Engineering an antibody Fv against a cytoplasmic protein

The target, named Cytoplasmic protein, has this sequence: MAYATKQQLLDEINKTAKLFIDEFIVLSESQKDSLVEGVDRTPAQMIAYQLGWLNLVKSWDDDELAGKTPELPASGYKWNQLGNLYQQFYKTYQYLSLQALIQAFNQQITIWNDWIQSLNEDTLFIKDSRNWTKPYPESWTVARFIHINSVAPFKSFRAKIRKWKKLNASV

The starting Fv, with its heavy chain (HC) and light chain (LC) each numbered sequentially, is: VH: QVQLVQSGAEVKKPGASVKVSCKASGYTFTSYVIHWVRQAPGQGLEWMGWIRPSSGSTNYAQKVQGRVTMTADTSTSTAYMDLRSLRSDDTAVYYCARGDDPYYDHVWGQGTTVTVSS VL: DIVMTQTPLSLSVTPGQPASISCKSSQSDLVDKWWENFYWYLQKPGQPPQLLIYEISDRASGVPDRFSGSGSGTDFTLKISRVEAEDVGIYYCMQNGLDTATFGQGTKVEIK

Here is the predicted structure of the unmutated complex.
């Protein structure tokens, strides 16, 4: 999706974030770690996945602005090790209650939005404004990295949790 | 209007090499990756690798690793694919394609037929 | 290596009827990450491939709304609600990772 302005991007982030996280409000604590056949993750793991990526992507910019070169996707992980990285995300949040996970997600969205507000339009929408967007095949804008690590997965994982709820009700 | 224009057809013997060119126009050459994709007769598309013209950095498919070199000349806006130690199963149409962010056209060259026969 | 498996490999369709093409990825984390995104291409006879769908379900510029993409996990689908004569060709799914790209083997669509 192409965005004309920073505000349009923020509006889409907030809309899709709310639609995603609200799907979890009706679940019980005992359901958060239940895996159903046909869905590859538990409800808790779906939130942990989002927290992991939101933190990582912001950390790439934090490191660059501090004069460091971030290790992508993360320190100690290569791009062909994403399965291992996701297990680390799940481990990081494994002891949080469902309510604490929802709270952490909403707090991270505030941090995410504050970060985006601090970026000017040229930083967001002009290619090559940041070095961490350059290492491999396409030179993407910062706004594109933000979209694909927030708006897009919030929509796809909303579909995933709704599928989980439907299949869980059939059991 | 974005264009990728490739060099003409080549006929080669096994063991030789071929260098296919891809001249870009209508956009900032150094802002986009160039992919190379080939298609053997009656077969599907096979990705060979990419080059980032701004840095010269590359990544190659495992099946052609060690036999391919991709280069770019920013002064002429031209990408090159050099495939060495040719075999008969390298007979294919070779395409260059501009990689694109985010959601619109991958621009493709017209294709270059390379025939390898003894 | 990621493997993209398309079914069917060949499809004969009466004009005006729907068509559906499936593509299965060997890795489930493809859908979760922007740089391992999922695409559909059409190669019409005698032409280079052209992009139809990116990000699983978004139509490229100028692509008619009779084309729709969907998918989750490892299973992806391209649907053509009403096949027209101009839709003849070979359809490829493709995943694009940070380092590599992989095409499916192709589905030939013909008018019957």
């Amino acid at each position: 999706m192409a965005y004309a302005t920073k505000q349009q991007l923020l509006d889409e982030i907030n809309k899709t974030a709310k639609l995603f996280i609200d799907e979890f409000i009706v679940l019980s604590e005992s359901q958060k770690d239940s895996l159903v056949e046909g869905v590859d993750r538990t409800p808790a793991q779906m939130i942990a996945y989002q927290l992991g990526w939101l933190n990582l992507v912001k950390s790439w910019d934090d490191d660059e602005l501090a004069g460091k070169t971030p290790e992508l996707p993360a320190s100690g992980y290569k791009w062909n090790q994403l399965g291992n990285l996701y297990q680390q995300f799940y481990k990081t949040y494994q002891y949080l209650s469902l309510q604490a996970l929802i709270q952490a997600f909403n707090q991270q969205i505030t941090i995410w939005n504050d970060w985006i507000q601090s970026l000017n339009e040229d930083t967001l929408f002009i290619k090559d404004s940041r070095n961490w967007t350059k290492p491999y095949p396409e030179s993407w804008t910062v706004a594109r990295f933000i979209h694909i690590n927030s708006v897009a997965p919030f929509k796809s994982f909303r579909a995933k949790i709704r599928k989980w709820k439907k299949l869980n009700a059939s059991v | 209007q974005v264009q990728l224009v490739q060099s003409g057809a080549e006929v080669k013997k096994p063991g030789a090499s071929v260098k296919v060119s891809c001249k870009a126009s209508g956009y900032t050459f150094t802002s986009y990756v160039i992919h190379w994709v080939r298609q053997a007769p009656g077969q599907g598309l096979e990705w060979m690798g990419w080059i980032r013209p701004s840095s010269g950095s590359t990544n190659y498919a495992q099946k052609v690793q060690g036999r391919v070199t991709m280069t770019a000349d920013t002064s002429t806006s031209t990408a090159y694919m050099d495939l060495r130690s040719l075999r008969s199963d390298d007979t294919a149409v070779y395409y260059c394609a501009r990689g694109d962010d985010p959601y619109y056209d991958h621009v493709w060259g017209q294709g270059t037929t390379v025939t390898v026969s003894s | 290596d990621i493997v993209m498996t398309q079914t069917p490999l060949s499809l004969s369709v009466t004009p005006g009827q729907p068509a559906s093409i499936s593509c299965k990825s060997s890795q489930s984390d493809l859908v979760d990450k922007w740089w391992e995104n999922f695409y559909w291409y059409l190669q019409k006879p005698g032409q280079p491939p052209q992009l139809l769908i990116y990000e699983i379900s978004d139509r490229a510029s100028g692509v008619p709304d009779r084309f729709s993409g969907s998918g989750s996990g490892t299973d992806f689908t391209l649907k053509i609600s009403r096949v027209e004569a101009e839709d003849v060709g070979i359809y490829y799914c493709m995943q694009n990772g940070l380092d590599t790209a992989t095409f499916g083997q192709g589905t030939k669509v013909e008018i019957k």

All structures and outcomes described here are computed predictions, not laboratory measurements.

Mutant 1. As a result of changing HC arginine 52 to alanine, predicted affinity decreases. In the starting design, this CDR-H2 arginine lies against Tyr136 and Pro137 in a target loop. The mutant cannot be placed reliably on the target, so its contacts are unknown, but alanine is plausibly too short to reach that loop. The starting design remains the running best.

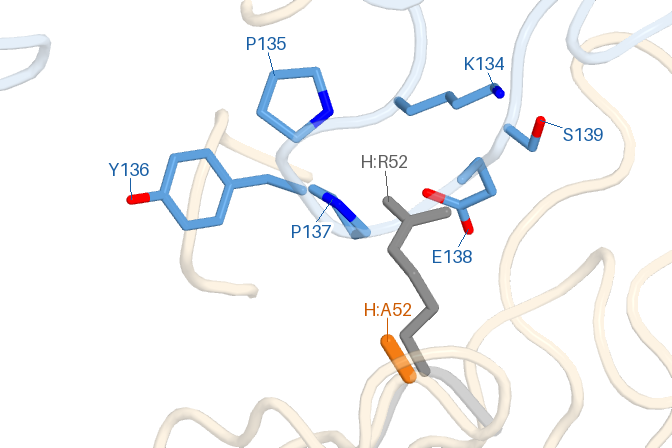
HC arginine 52 (gray) to alanine (orange), with the mutant overlaid on the earlier pose near target Tyr136 and Pro137 (blue). In every panel, a dashed line is a polar contact in that particular model; the text follows the consensus of the predictions, so the two can differ.

Mutant 2. Changing LC lysine 33 to isoleucine, within CDR-L1, has a neutral influence on predicted binding. Lysine rests on target Trp53 and hydrogen-bonds to target Asn149, whereas isoleucine only grazes target Leu82 and Tyr86. HC Tyr32 also loses its hydrogen bond to target Lys127, and HC Trp50 its contact with target Tyr136. New packing of LC Glu55 against target His147 may partly compensate. The change is not kept.

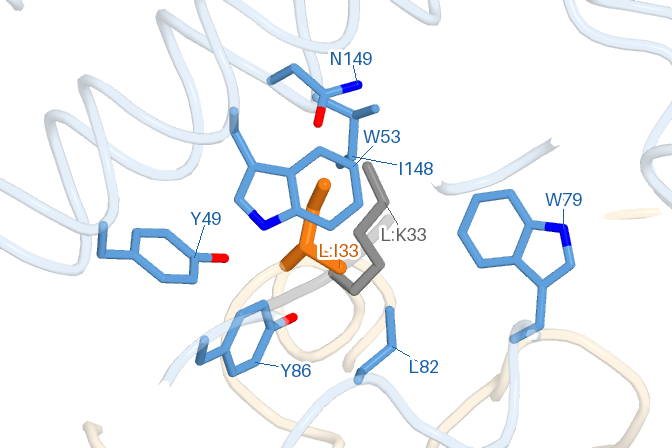
LC lysine 33 to isoleucine, with target Trp53, Leu82, Tyr86 and Asn149.

Mutant 3. The mutant combining HC tryptophan 50 to threonine with HC proline 102 to valine looks like a step backward in the prediction. The tryptophan, in CDR-H2, covers target Tyr136 and Pro137, while the proline, in CDR-H3, meets target Arg144. No dependable bound structure emerges for the mutant, and the loss cannot be assigned to either change alone. Both are discarded.

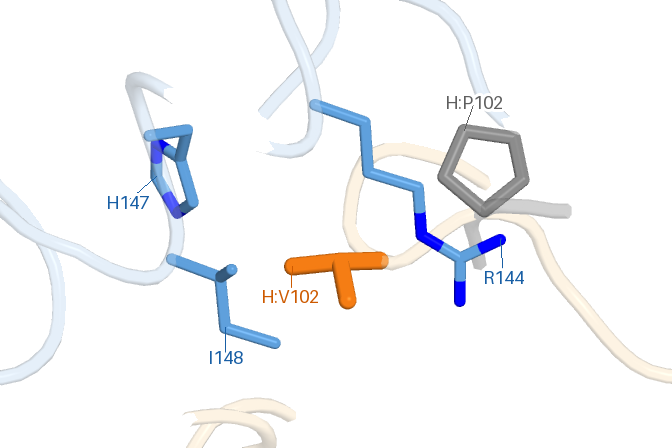
HC proline 102 to valine, with target Arg144, His147 and Ile148.

Mutant 4. Changing LC leucine 98 to aspartate weakens predicted binding. This CDR-L3 leucine makes a nonpolar contact with target Trp79. Where the aspartate would sit is uncertain, but a carboxylate is costly to remove from water and is probably a poor substitute beside an aromatic ring. Leucine stays.

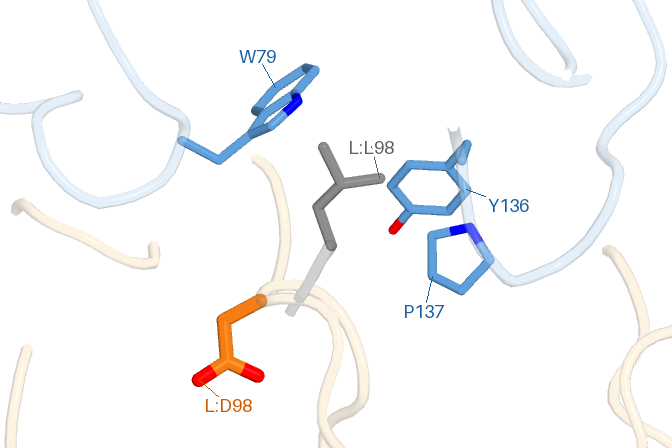
LC leucine 98 to aspartate, with target Trp79, Tyr136 and Pro137.

Mutant 5. After LC glycine 97 is changed to glutamine, predicted affinity holds. Neither residue makes lasting contact with the target from this CDR-L3 position. Elsewhere, LC Glu55 gains packing against target His147, while HC Tyr32, HC Trp50 and LC Trp34 lose interactions with target Lys127, Tyr136 and Phe145, respectively. These shifts bring no net benefit, and glycine is retained.

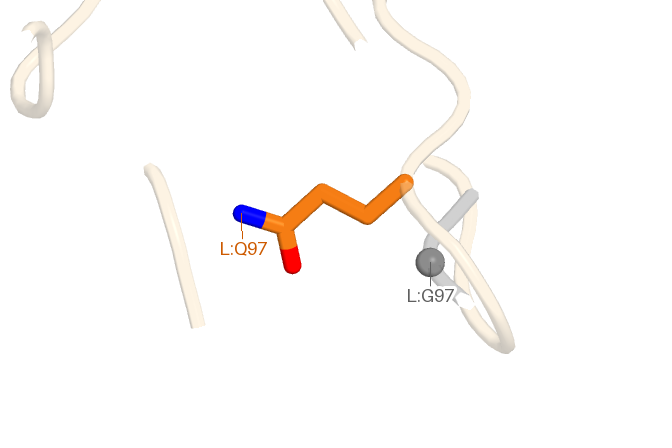
LC glycine 97 to glutamine, with no target residue near enough to be drawn.

Mutant 6. Changing HC serine 31 to tyrosine, within CDR-H1, is predicted to disfavor binding. Serine only brushes target Lys127 and Ser139. A bulky ring may not fit in its place, although the mutant's modelled position is too uncertain to show a clash. The starting design is still the running best.

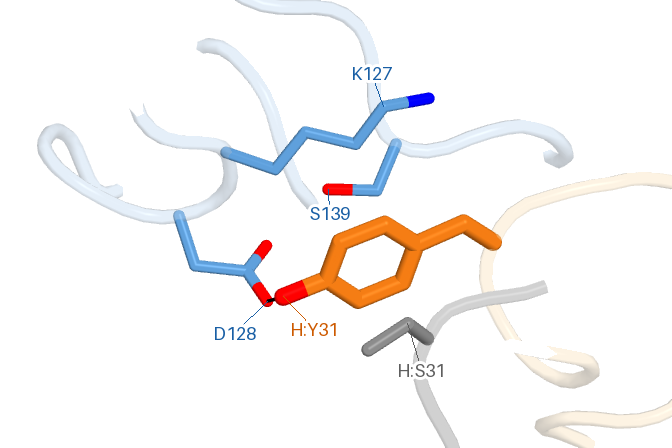
HC serine 31 to tyrosine, with target Lys127, Asp128 and Ser139.

Mutant 7. The HC tryptophan 50 to leucine mutant looks like a setback for predicted binding. As with threonine in mutant 3, no trustworthy complex is obtained, but here position 50 is tested alone. Leucine is still hydrophobic, which suggests that the contact with target Tyr136 and Pro137 depends on the broad, flat indole ring. Tryptophan is kept.

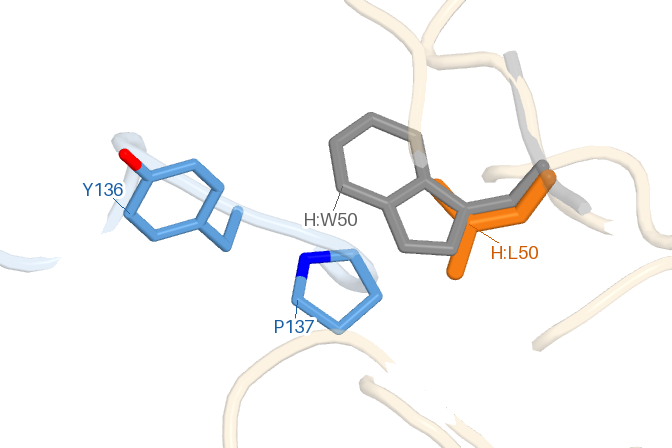
HC tryptophan 50 to leucine, with the mutant overlaid on the earlier pose beside target Tyr136 and Pro137.

Mutant 8. Changing LC asparagine 37 to leucine greatly improves predicted binding. The CDR-L1 asparagine makes only glancing contact with target Arg144 and Ile148. Leucine settles against target Trp140 and Ile148, and neighboring LC Glu36 gains contact with target Pro153. The two side chains are similar in size, so the likely advantage is that a hydrocarbon suits this nonpolar patch better than an amide does. This mutant becomes the running best.

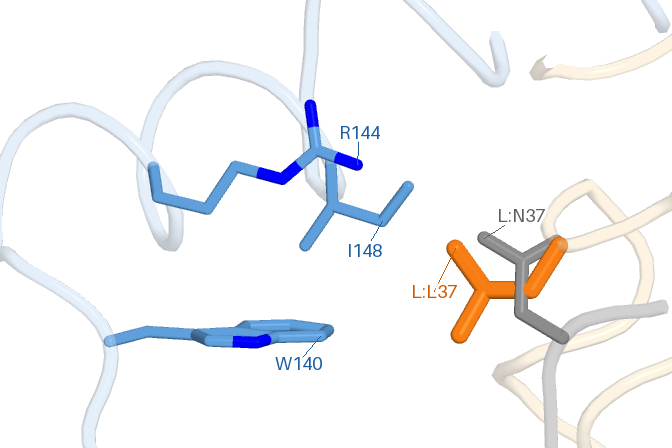
LC asparagine 37 to leucine, with target Trp140, Arg144 and Ile148.

Mutant 9. As a result of changing HC valine 33 to threonine, predicted affinity increases. Valine, in CDR-H1, sits against target Pro137 and Glu138. Threonine preserves the Glu138 contact and hydrogen-bonds to the Pro137 backbone, while HC Pro102 regains packing against target Arg144. Threonine has nearly the shape of valine, so the benefit probably comes from its hydroxyl finding a polar partner. The change joins LC Leu37 in the running best.

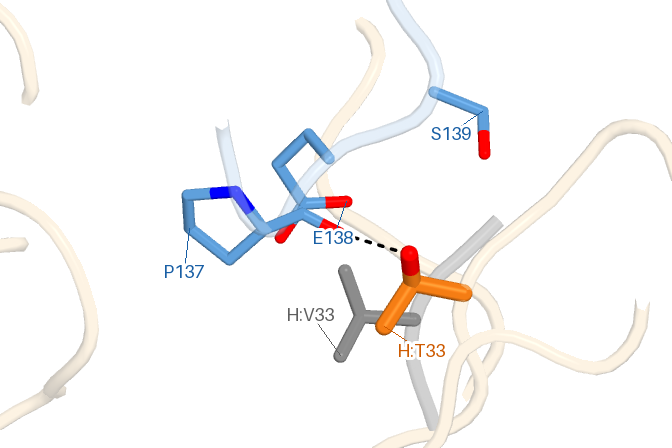
HC valine 33 to threonine, with target Pro137, Glu138 and Ser139.

Mutant 10. Changing LC glutamate 36 to aspartate, within CDR-L1, disfavors binding in the model. Glutamate lies along target Ala152 and Pro153 and hydrogen-bonds to target Ser156, but aspartate scarcely reaches this helix. Backbone hydrogen bonds from LC Asp29 to target Arg41 and from LC Asp32 to target Tyr86 also disappear. Since the charge is unchanged, side-chain length appears to be what matters. Glutamate stays.

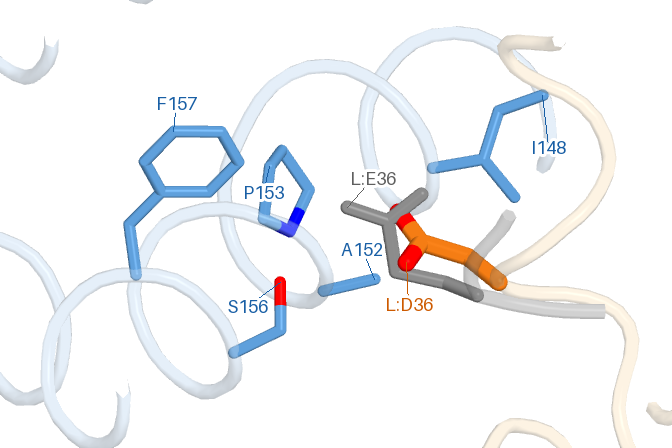
LC glutamate 36 to aspartate, with target Ala152, Pro153 and Ser156.

Mutant 11. The mutant pairing HC proline 102 to phenylalanine with LC aspartate 29 to proline looks like a large step backward in predicted binding. Phenylalanine keeps the contact with target Arg144 and extends to target Ala2, Tyr3 and Ala143. In CDR-L1, the aspartate, though close to the like-charged target Asp40, forms salt bridges with target Arg41 and Lys160 and a backbone hydrogen bond to Arg41. Its replacement merely skims target Tyr86. HC Tyr103 also loses packing against target Met1 and Arg144, and LC Asp32 its backbone bond to Tyr86. The lost polar interactions may outweigh the added packing, but neither change is tested alone, and neither is kept.

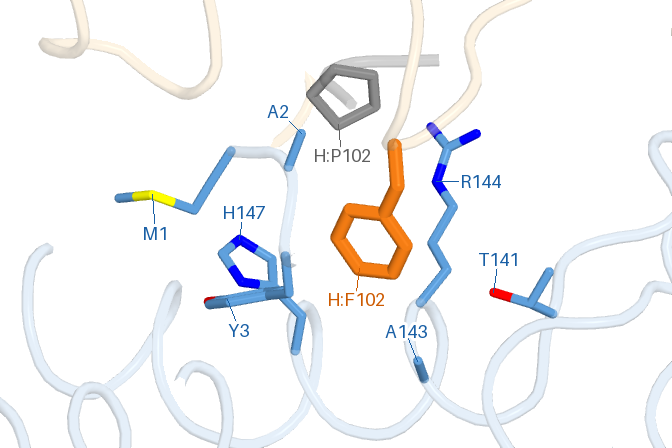
HC proline 102 to phenylalanine, with the earlier binder overlaid on the new pose near target Ala2, Tyr3, Ala143 and Arg144.

Mutant 12. Changing HC serine 57 to asparagine has essentially no effect on predicted binding. Neither side chain engages the target consistently from this CDR-H2 position, so exchanging one small polar group for another presumably matters little. The running best is still mutant 9.

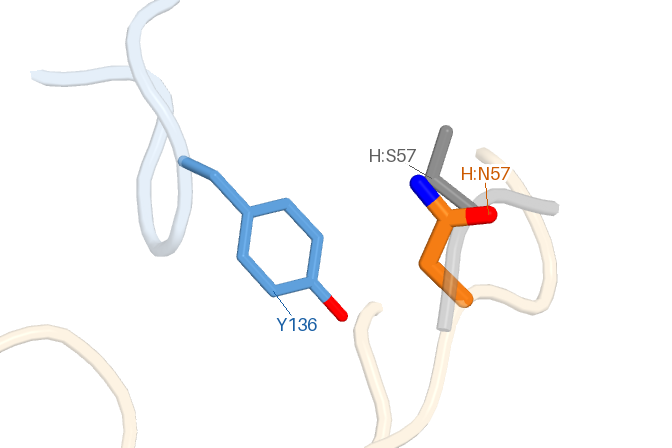
HC serine 57 to asparagine, with target Tyr136.

Mutant 13. As a result of changing HC arginine 52 to lysine together with HC serine 57 to asparagine, predicted affinity increases. In the running best, the arginine hydrogen-bonds to the backbone of target Lys134 and Tyr136 and leans on target Pro137. Lysine keeps the bonds but not the packing, and HC Tyr103 loses its contact with target Arg144. HC Asn57 again has no stable partner and is neutral by itself in mutant 12, which points to the lysine or the combination. The contacts do not explain the gain. Both changes enter the running best.

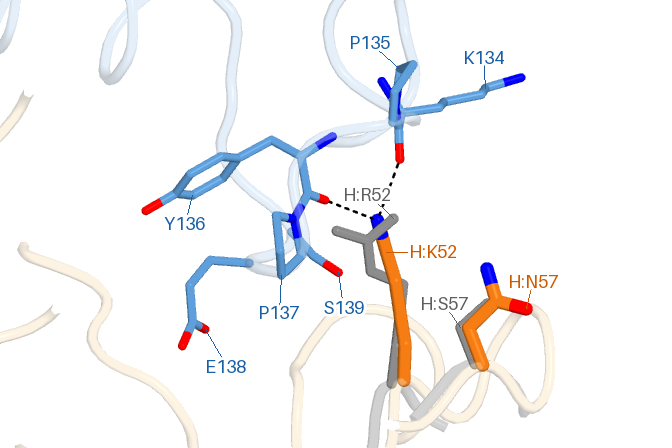
HC arginine 52 to lysine and HC serine 57 to asparagine, with target Lys134, Tyr136 and Pro137.

Mutant 14. Changing LC aspartate 32 to serine and LC tryptophan 34 to phenylalanine, both within CDR-L1, has a neutral influence on predicted binding. Serine retains the backbone hydrogen bond to target Tyr86, and phenylalanine, like tryptophan, nestles among target Trp79, Tyr136, Trp140 and Ile148. These preserved interactions probably account for the tolerance, although LC Asp29 loses contact with target Phe157. Neither change is carried forward.

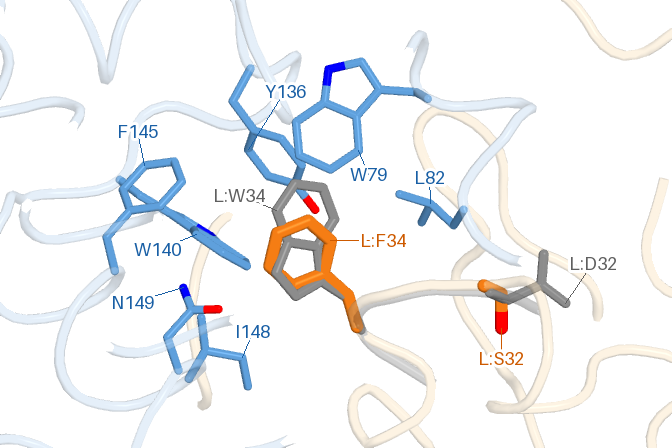
LC tryptophan 34 to phenylalanine and LC aspartate 32 to serine, with target Trp79, Tyr136, Trp140 and Ile148.

Mutant 15. The HC aspartate 101 to lysine mutant looks like a major setback in the prediction. This CDR-H3 aspartate forms a salt bridge with target Lys127, whereas lysine finds no steady partner. HC Pro102 and LC Leu30 lose packing against target Arg144 and Arg41, respectively, although HC Thr33 regains it with target Glu138. Reversing the charge likely replaces attraction to Lys127 with repulsion. Aspartate stays.

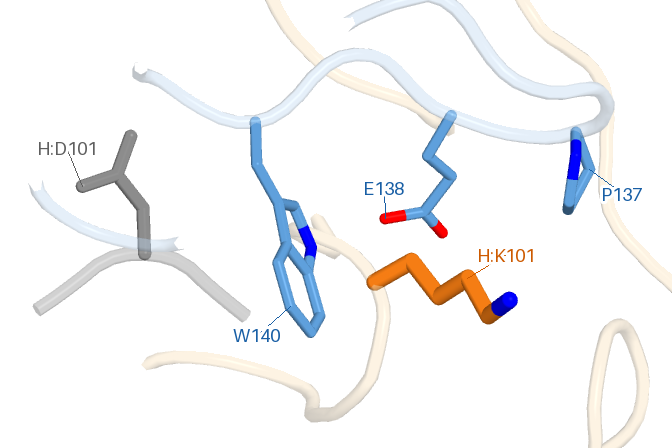
HC aspartate 101 to lysine, with the earlier binder overlaid on the new pose near target Pro137, Glu138 and Trp140.

Mutant 16. Changing HC aspartate 101 to glutamine weakens predicted binding. The salt bridge gives way to faint contact with target Lys127 and Ser139, and LC Tyr54 loses its hydrogen bond to the backbone of target Met1. A neutral side chain costs less than the positive one in mutant 15, as expected if negative charge is what this position contributes. The change is not kept.

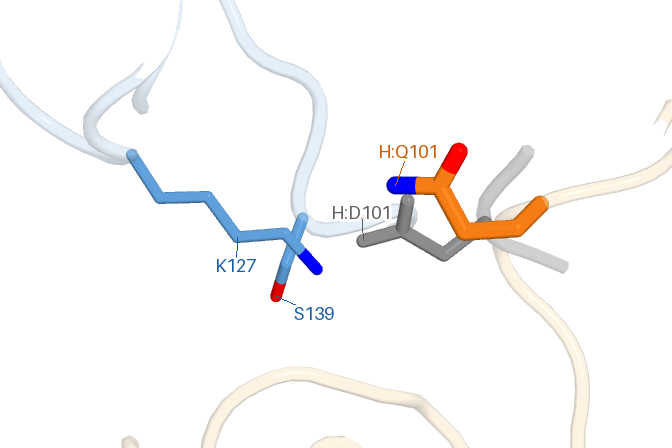
HC aspartate 101 to glutamine, with target Lys127 and Ser139.

The best design overall is mutant 13, which is predicted to bind far better than the starting Fv. It carries LC asparagine 37 to leucine, HC valine 33 to threonine, HC arginine 52 to lysine and HC serine 57 to asparagine.

Its sequence is: VH: QVQLVQSGAEVKKPGASVKVSCKASGYTFTSYTIHWVRQAPGQGLEWMGWIKPSSGNTNYAQKVQGRVTMTADTSTSTAYMDLRSLRSDDTAVYYCARGDDPYYDHVWGQGTTVTVSS VL: DIVMTQTPLSLSVTPGQPASISCKSSQSDLVDKWWELFYWYLQKPGQPPQLLIYEISDRASGVPDRFSGSGSGTDFTLKISRVEAEDVGIYYCMQNGLDTATFGQGTKVEIK

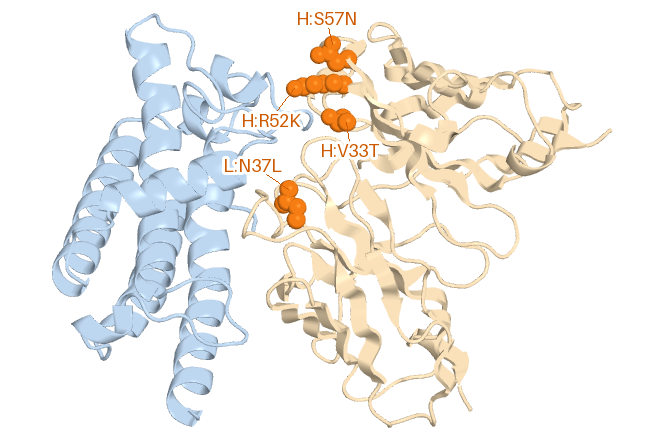
The whole final complex, with the target in pale blue, the binder in pale orange and the side chains that differ from the start as orange spheres.

Against this target, the predictions favor a light chain that covers the nonpolar surface formed by target Trp79, Tyr136, Trp140 and Ile148. Leucine at LC 37 gives the largest gain, alongside leucine at LC 98 and an aromatic ring at LC 34, where either tryptophan or phenylalanine appears to serve. Around this patch, LC 36 benefits from the reach of glutamate toward target Ser156, and LC Asp29 pairs with target Arg41 and Lys160, although its individual contribution is untested.

On the heavy chain, the predictions favor hydrogen bonds to the target backbone from Lys134 to Pro137, supplied by threonine at HC 33 and a long, basic side chain at HC 52, apparently best as lysine. They also favor tryptophan at HC 50 against target Pro137 and a negative charge at HC 101 opposite target Lys127. HC 57, LC 33 and LC 97 tolerate the single changes tried without benefit.

The predictions argue against a large ring at HC 31, smaller side chains at HC 50 or LC 36, alanine at HC 52, an acid at LC 98, and the pairing of HC Phe102 with LC Pro29. At HC 101 they disfavor removing the negative charge and, still more strongly, reversing it.